Researcher: The target is a bacterial heavy metal transport/detoxification protein: MNQVTFNIEGMHCEACARTIRALLETEPGVKSVDVSFDPGTARILFDPNAANEARLKSRIEKPGYRVVDRAERP

The starting binder is a nanobody: QVQLVESGGGLVQAGDSLRLSCAASGRFSSPLWIGWFRQAPGKERERVASIILIIDLTDYADSVKGRFTISRDNAKRTLYLQMNTLKPEDTAVYYCAALLQDFSMYWGQGTQVTVSS

Predicted complex (target, then binder):
């Protein structure tokens, strides 16, 4: 199991958080999603054999939300 | 193949209302997400309003909350954006967009909205 935390720009309300959660939960291999809108973060636990960080990021960004990565993983 | 066609743009005065329509045609199954974007001259395209269909939840950019309303008519396969209390800063090309279940993204051609003071 892998975990990633994204910082998400423009997520200021519960509706935004619920939208992002729903988008992420449609990805096969996602086990849990914890989304906060103050501050705007999404923490995802996923199976790396079925999902990956790039697909998860794309699911957020295609509908017009912006993922702001703080740093690449060491 | 899916086509999205916007209509209803034009030139209006500040404080006016305008309703945009987006008609979908072709072999168009239920989308995952549908919405409106806009792009003003010299700016990046921004999300304006959206619906995530599996939970029927609407979401708005902060700059339009309380003034704009997104809605849809499934029978007519049409998406609407009701824009009230328009401001000059709302001047942009407005695009309709749909994200399908396979995560393919489709865009309309855009419709110009110009708001004069």
């Amino acid at each position: 199991m892998n975990q990633v935390t994204f910082n998400i720009e423009g997520m200021h309300c519960e509706a935004c958080a619920r939208t992002i959660r729903a988008l992420l939960e449609t990805e096969p291999g996602v086990k849990s999603v914890d989304v906060s809108f103050d501050p705007g973060t999404a923490r995802i636990l996923f199976d790396p054999n079925a999902a990956n960080e790039a697909r998860l990021k794309s699911r957020i960004e295609k509908p017009g939300y912006r993922v702001v990565d703080r740093a690449e993983r060491p | 193949q899916v086509q999205l066609v916007e209509s209803g743009g034009g030139l209006v005065q500040a404080g006016d209302s305008l309703r945009l329509s987006c008609a979908a045609s072709g072999r168009f199954s239920s989308p995952l997400w549908i919405g409106w974007f806009r792009q003003a001259p010299g700016k990046e395209r921004e999300r304006v309003a959206s619906i995530i269909l599996i939970i029927d939840l609407t979401d708005y950019a902060d700059s339009v909350k309380g003034r704009f309303t997104i809605s849809r008519d499934n029978a007519k396969r049409t998406l609407y954006l009701q824009m009230n209390t328009l401001k000059p800063e709302d001047t942009a090309v407005y695009y309709c967009a749909a994200l399908l279940q396979d995560f393919s993204m489709y865009w309309g051609q855009g419709t110009q909205v110009t708001v004069s003071s």

Where do they meet?

Modeller: Numbering sequentially along each chain, the binder's CDR2 loop lies against a target helix running through Ala15 and Leu23. Binder Trp33, Phe37, Glu44 and Arg47 meet the target loop from Pro63 to Arg66, while CDR3 reaches target Arg59 and Lys62. Every structure and binding effect here is computed, not measured.

Researcher: The first round introduces Thr58→Phe into the binder. What happens to binding?

Modeller: Predicted binding decreases. Thr58, in CDR2, only grazes target Ala15, and the variant has no reliable pose, so the contacts don't explain the loss.

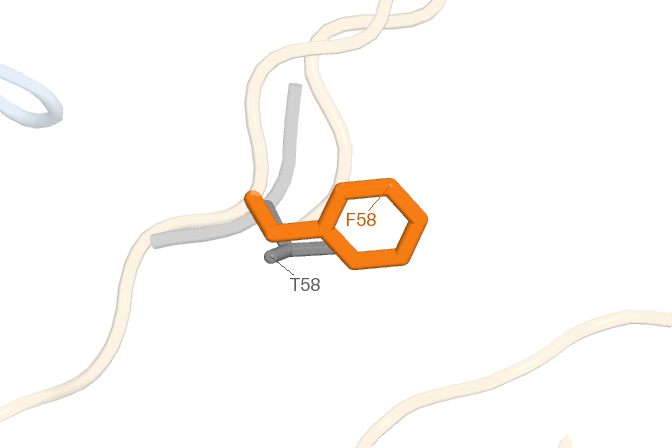
Thr58→Phe is laid onto the earlier pose, old side chain gray and new orange, with no target residue (otherwise blue) near enough to draw. These views use one predicted model apiece and draw its polar contacts as dashes; only those that persist from model to model count as bonds in the text.

Researcher: Would Leu32→Ile, Ser50→Leu and Asp59→Asn together bind better or worse than the start?

Modeller: Worse, in the prediction. Binder Leu32 originally touches target Leu23, Ser50 has no steady partner, and Asp59 meets target Cys16 and hydrogen-bonds to Tyr65. The variant can't be placed reliably, and no single edit can be blamed.

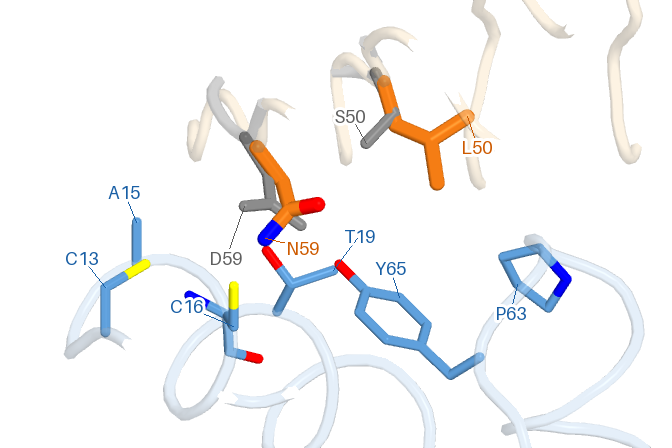
Asp59→Asn and Ser50→Leu are laid onto the earlier pose near target Cys16 and Tyr65.

Researcher: Claim: Leu32→Glu makes a better binder than the start. Agree or disagree?

Modeller: Disagree; it is predicted to bind worse. No dependable pose emerges, but this CDR1 leucine rests on target Leu23, plausibly a poor neighbour for a charge.

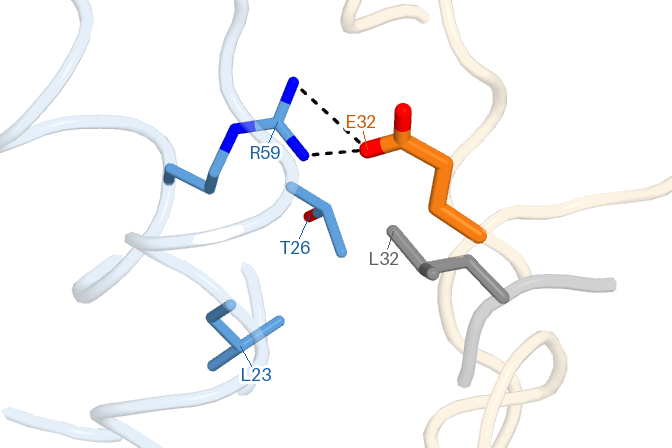
Leu32→Glu is shown with target Leu23, Thr26 and Arg59.

Researcher: True or false: Trp33→Arg, Thr58→Asn and Phe103→Val would outperform the start.

Modeller: False, they are expected to underperform. The binder gives up two rings, Trp33 on target Pro63 and Phe103 on target Arg59 and Lys62. Lost packing may matter, though the new arrangement is uncertain.

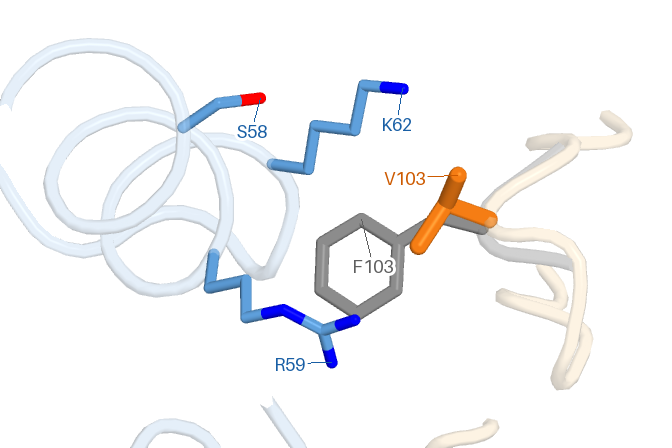
Phe103→Val is laid onto the earlier pose beside target Ser58, Arg59 and Lys62.

Researcher: Would Leu57→Phe with Phe103→Tyr tighten or loosen the grip?

Modeller: Loosen it, as modelled. Binder Leu57 lies against target Ala15 and Arg18, where a ring might fit poorly, and position 103 gains a hydroxyl. Without a trustworthy pose, the cause stays open.

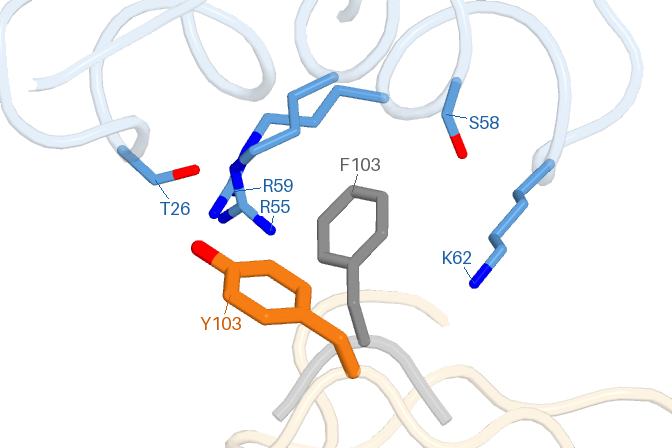
Phe103→Tyr is laid onto the earlier pose near target Arg55, Arg59 and Lys62.

Researcher: Claim: a variant with Ser50→Thr, Ile52→Pro and Ile55→Val binds about as well as the start. True or false?

Modeller: False; its computed binding is worse, and its pose unresolved. Binder Ile52 covers target Thr19, Ala22 and Leu23, while binder Ile55 skims the same helix. Proline could reduce that coverage or distort CDR2.

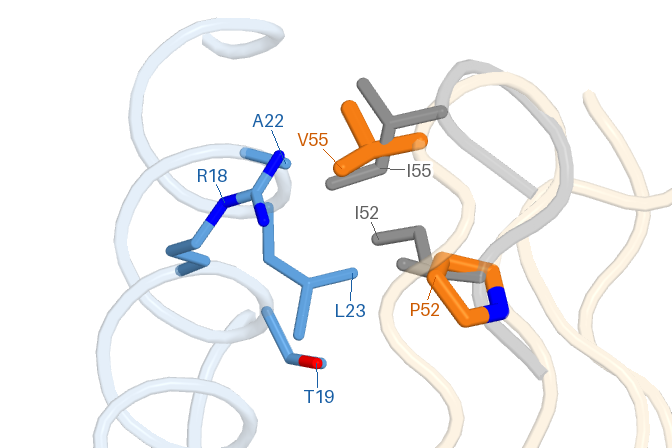
Ile52→Pro and Ile55→Val are laid onto the earlier pose against target Arg18, Thr19, Ala22 and Leu23.

Researcher: This round introduces Phe103→Glu alone. What happens to binding?

Modeller: Predicted binding increases greatly, making this the best design so far. Phenylalanine lies against target Arg59 and Lys62; glutamate forms salt bridges with both and keeps the backbone hydrogen bond to Lys62. It also touches target Arg55 and hydrogen-bonds to Ser58. Matching this positive patch apparently outweighs repulsion from nearby target Glu27. Binder Trp33, Leu99 and Gln101 gain contacts too.

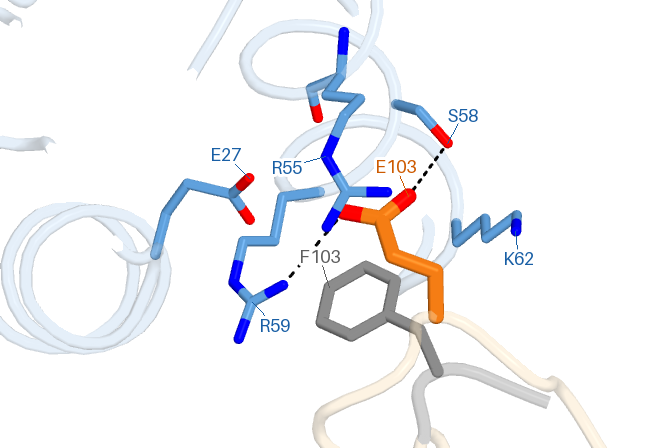
Phe103→Glu is shown among target Glu27, Arg55, Ser58, Arg59 and Lys62.

Researcher: Would adding Ile52→Leu, Leu57→Ile and Gln101→Arg make that design bind better or worse?

Modeller: Worse, by prediction. Position 52 keeps its partners, but 57 loses target Ala15, and 101 loses its backbone hydrogen bond to target Arg59. An arginine may also be unwelcome beside that positive residue.

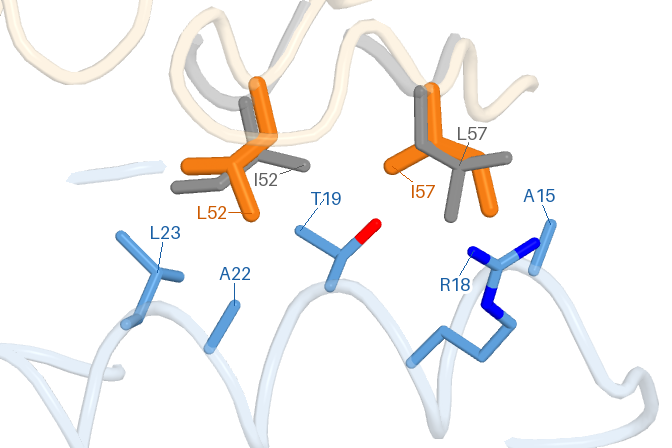
Ile52→Leu and Leu57→Ile are shown with target Ala15, Arg18, Thr19, Ala22 and Leu23.

Researcher: Claim: Leu32→Phe, Ile54→Thr and Asp59→Trp improve on the Glu103 design. Agree or disagree?

Modeller: Disagree; modelled binding is far worse. Binder Trp59 still touches target Ala15 and Cys16 but lacks aspartate's hydrogen bond to Tyr65. Position 54 leaves target Ala22, and binder Gln101 loses its backbone bond. New contacts, including Phe32 against target Arg59, apparently don't compensate.

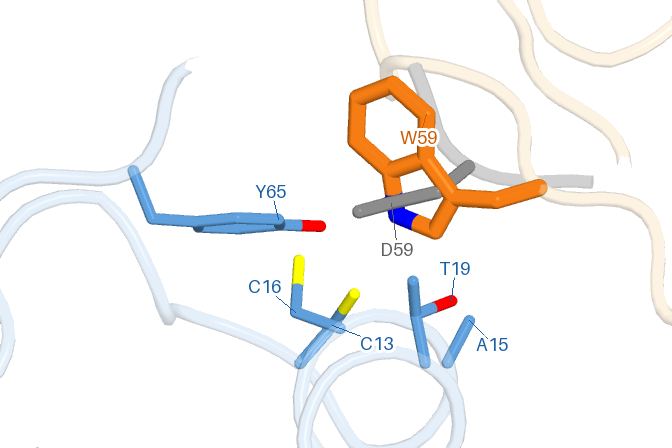
Asp59→Trp is shown with target Ala15, Cys16 and Tyr65.

Researcher: True or false: Glu103→Tyr would outperform the best design so far.

Modeller: False, it is predicted to fall far short, with no reliable pose. A neutral ring cannot replace glutamate's salt bridges to target Arg59 and Lys62, and its bulk may suit the patch poorly.

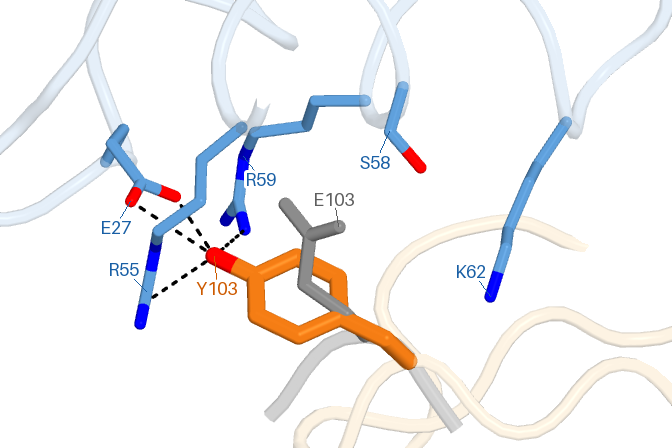
Glu103→Tyr is shown with target Arg55, Arg59 and Lys62.

Researcher: Would Leu57→Ile with Glu103→Ser tighten or loosen the grip?

Modeller: Tighten it, as computed, and both edits carry forward. Ile57 touches target Ala15 and Arg18, just as leucine does. Ser103 gives up the salt bridges but hydrogen-bonds to target Arg59 and keeps the backbone bond to Lys62. Removing a negative charge near target Glu27 may help, though neither edit can take sole credit.

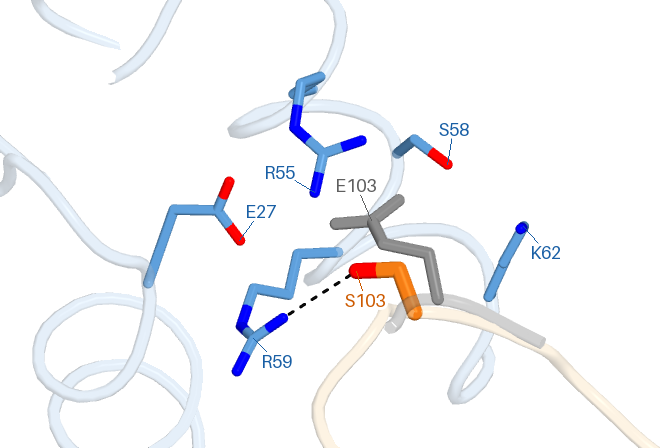
Glu103→Ser is shown with target Glu27, Arg59 and Lys62.

Researcher: Claim: adding Ser50→Ala, Ile54→Phe and Ser103→Ala leaves binding about equal. True or false?

Modeller: False; predicted binding is far worse. Ala103 has no hydroxyl to offer target Arg59, Phe54 may crowd target Ala22, and position 50 loses a hydroxyl near target Tyr65. These are guesses, since the variant's placement is uncertain.

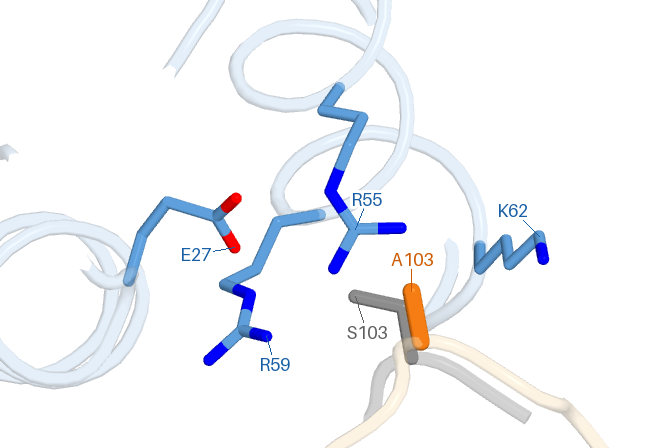
Ser103→Ala is shown with target Glu27, Arg55, Arg59 and Lys62.

Researcher: The next round introduces Ile54→Leu and Ser103→Leu. What happens to binding?

Modeller: It drops sharply in the prediction. Leu103 lies against target Arg55 and Arg59 but loses serine's side-chain hydrogen bond. Leu54 leaves target Ala22, and binder Ile55 and Ile57 lose target Arg18 and Ala15 respectively, suggesting that CDR2 loosens from the helix.

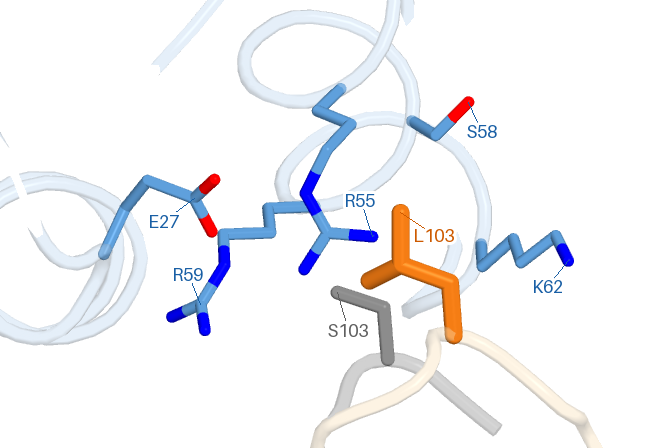
Ser103→Leu is shown with target Arg55, Arg59 and Lys62.

Researcher: Would Ser50→Tyr, Ile52→Thr and Ile54→Leu bind better or worse than the Ser103 design?

Modeller: Far worse, as modelled, with no dependable pose. Tyrosine adds bulk where serine just brushes target Tyr65, and both isoleucines being replaced touch target Ala22. Threonine probably offers that helix too little nonpolar surface.

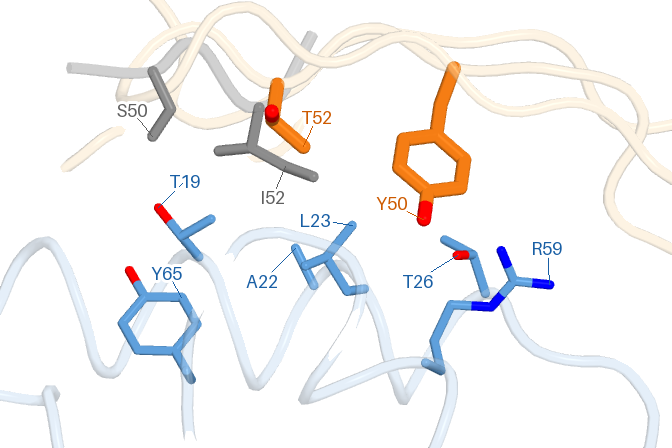
Ile52→Thr and Ser50→Tyr are shown with target Thr19, Ala22, Leu23 and Tyr65.

Researcher: Claim: Leu32→Thr with Ile54→Leu beats the best design so far. Agree or disagree?

Modeller: Disagree; it is expected to bind far worse. Position 32 keeps target Thr26 and trades Leu23 for a hydrogen bond to Arg59. Binder Leu54 has no steady partner, and Ile55 and Ile57 again lose contacts. That recurrence hints that isoleucine's branching at 54 helps seat CDR2.

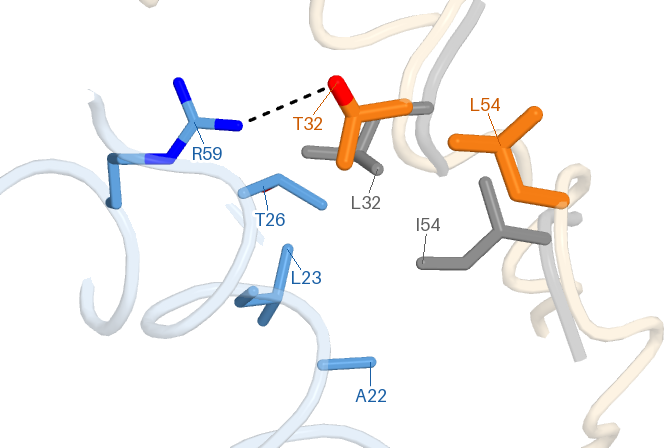
Leu32→Thr and Ile54→Leu are shown with target Ala22, Leu23, Thr26 and Arg59.

Researcher: True or false: Trp33→Phe with Gln101→Ser would outperform the Ser103 design.

Modeller: False, it is predicted to underperform badly. The smaller ring keeps target Pro63 but loses Leu23, and serine lacks glutamine's hydrogen bond to the backbone of target Thr26. Both may simply lack reach. Binder Phe37, Ile52 and Ile54 also shed contacts.

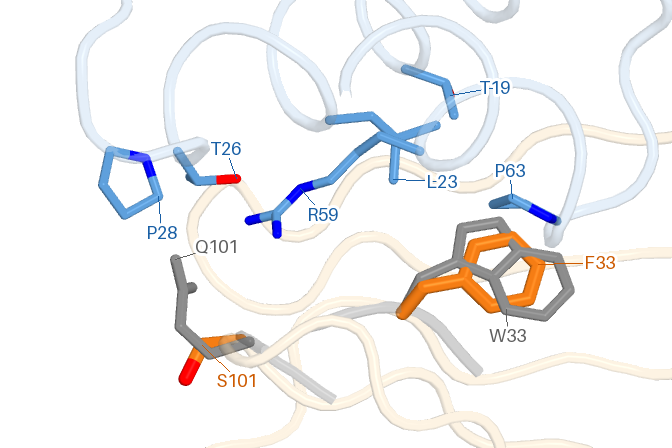
Trp33→Phe and Gln101→Ser are shown with target Leu23, Thr26, Arg59 and Pro63.

Researcher: Would Leu32→Ile, Leu99→Tyr and Ser103→Asp tighten or loosen the grip?

Modeller: Tighten it, by prediction, so all three are kept. Ile32 retains target Thr26 but loses Leu23. Tyr99 keeps leucine's contacts with target Lys62 and Pro63, adds Leu23 and hydrogen-bonds to Arg59. Asp103 replaces serine's bond to target Arg59 with salt bridges to Arg55, Arg59 and Lys62, plus a hydrogen bond to Ser58. Being shorter than glutamate, it may engage this patch while avoiding target Glu27, though the gain belongs to the set.

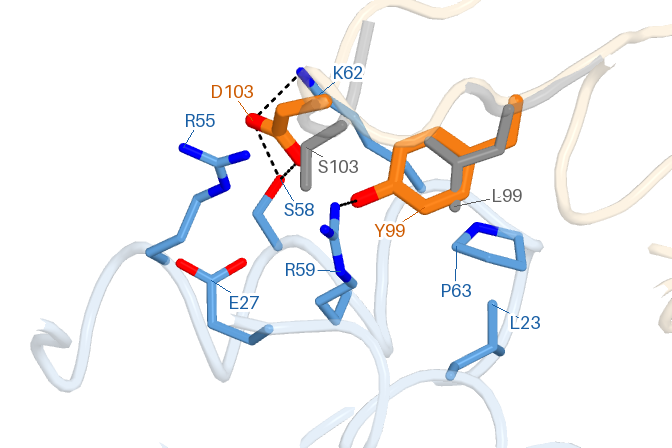
Ser103→Asp and Leu99→Tyr are shown with target Leu23, Arg55, Arg59, Lys62 and Pro63.

Researcher: Claim: adding Ile52→His, Asp103→Gln and Met105→Glu leaves binding about equal. True or false?

Modeller: False; computed binding is far worse. His52 keeps isoleucine's partners, and Glu105, like methionine, touches target Lys62. Neutral Gln103 hydrogen-bonds to target Glu27 and Ser58 but forfeits the salt bridges, a likely contributor. Binder Tyr99 and Gln101 also lose hydrogen bonds.

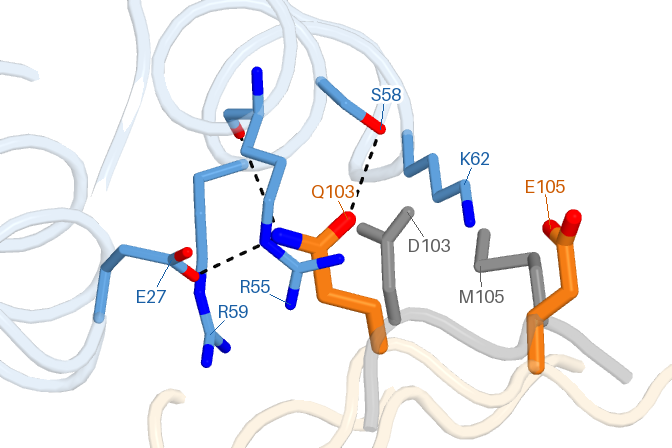
Asp103→Gln and Met105→Glu are shown with target Glu27, Arg55, Ser58, Arg59 and Lys62.

Researcher: Which design is best overall?

Modeller: The one carrying Leu32→Ile, Leu57→Ile, Leu99→Tyr and Phe103→Asp, which has a confidently modelled interface and is predicted to bind far better than the start: QVQLVESGGGLVQAGDSLRLSCAASGRFSSPIWIGWFRQAPGKERERVASIILIIDITDYADSVKGRFTISRDNAKRTLYLQMNTLKPEDTAVYYCAAYLQDDSMYWGQGTQVTVSS

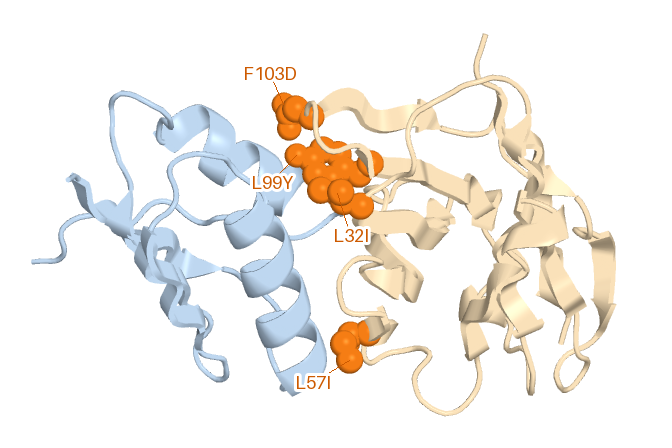
The whole complex shows the target in pale blue and the binder in pale orange, with changed side chains as orange spheres.

Researcher: So what does this target want from a binder?

Modeller: The predictions favor an acidic or small hydrogen-bonding side chain at binder position 103, facing target Arg55, Arg59 and Lys62. Glutamate's advantage over aromatic rings is shown in isolation, while serine and aspartate succeed alongside other edits. They also favor large aromatics at binder 33 and 99, spanning target Leu23 and Pro63, and isoleucines at 52, 54, 55 and 57 along the helix. Binder Asp59 and Gln101 supply hydrogen bonds, and the unedited Phe37, Glu44 and Arg47 hold the target loop.

They disfavor a ring at binder 103 and glutamate at 32. Every variant altering binder Trp33, Ser50, Ile52, Ile54 or Asp59 also fares worse, although those edits always come with others, so that warning is less certain.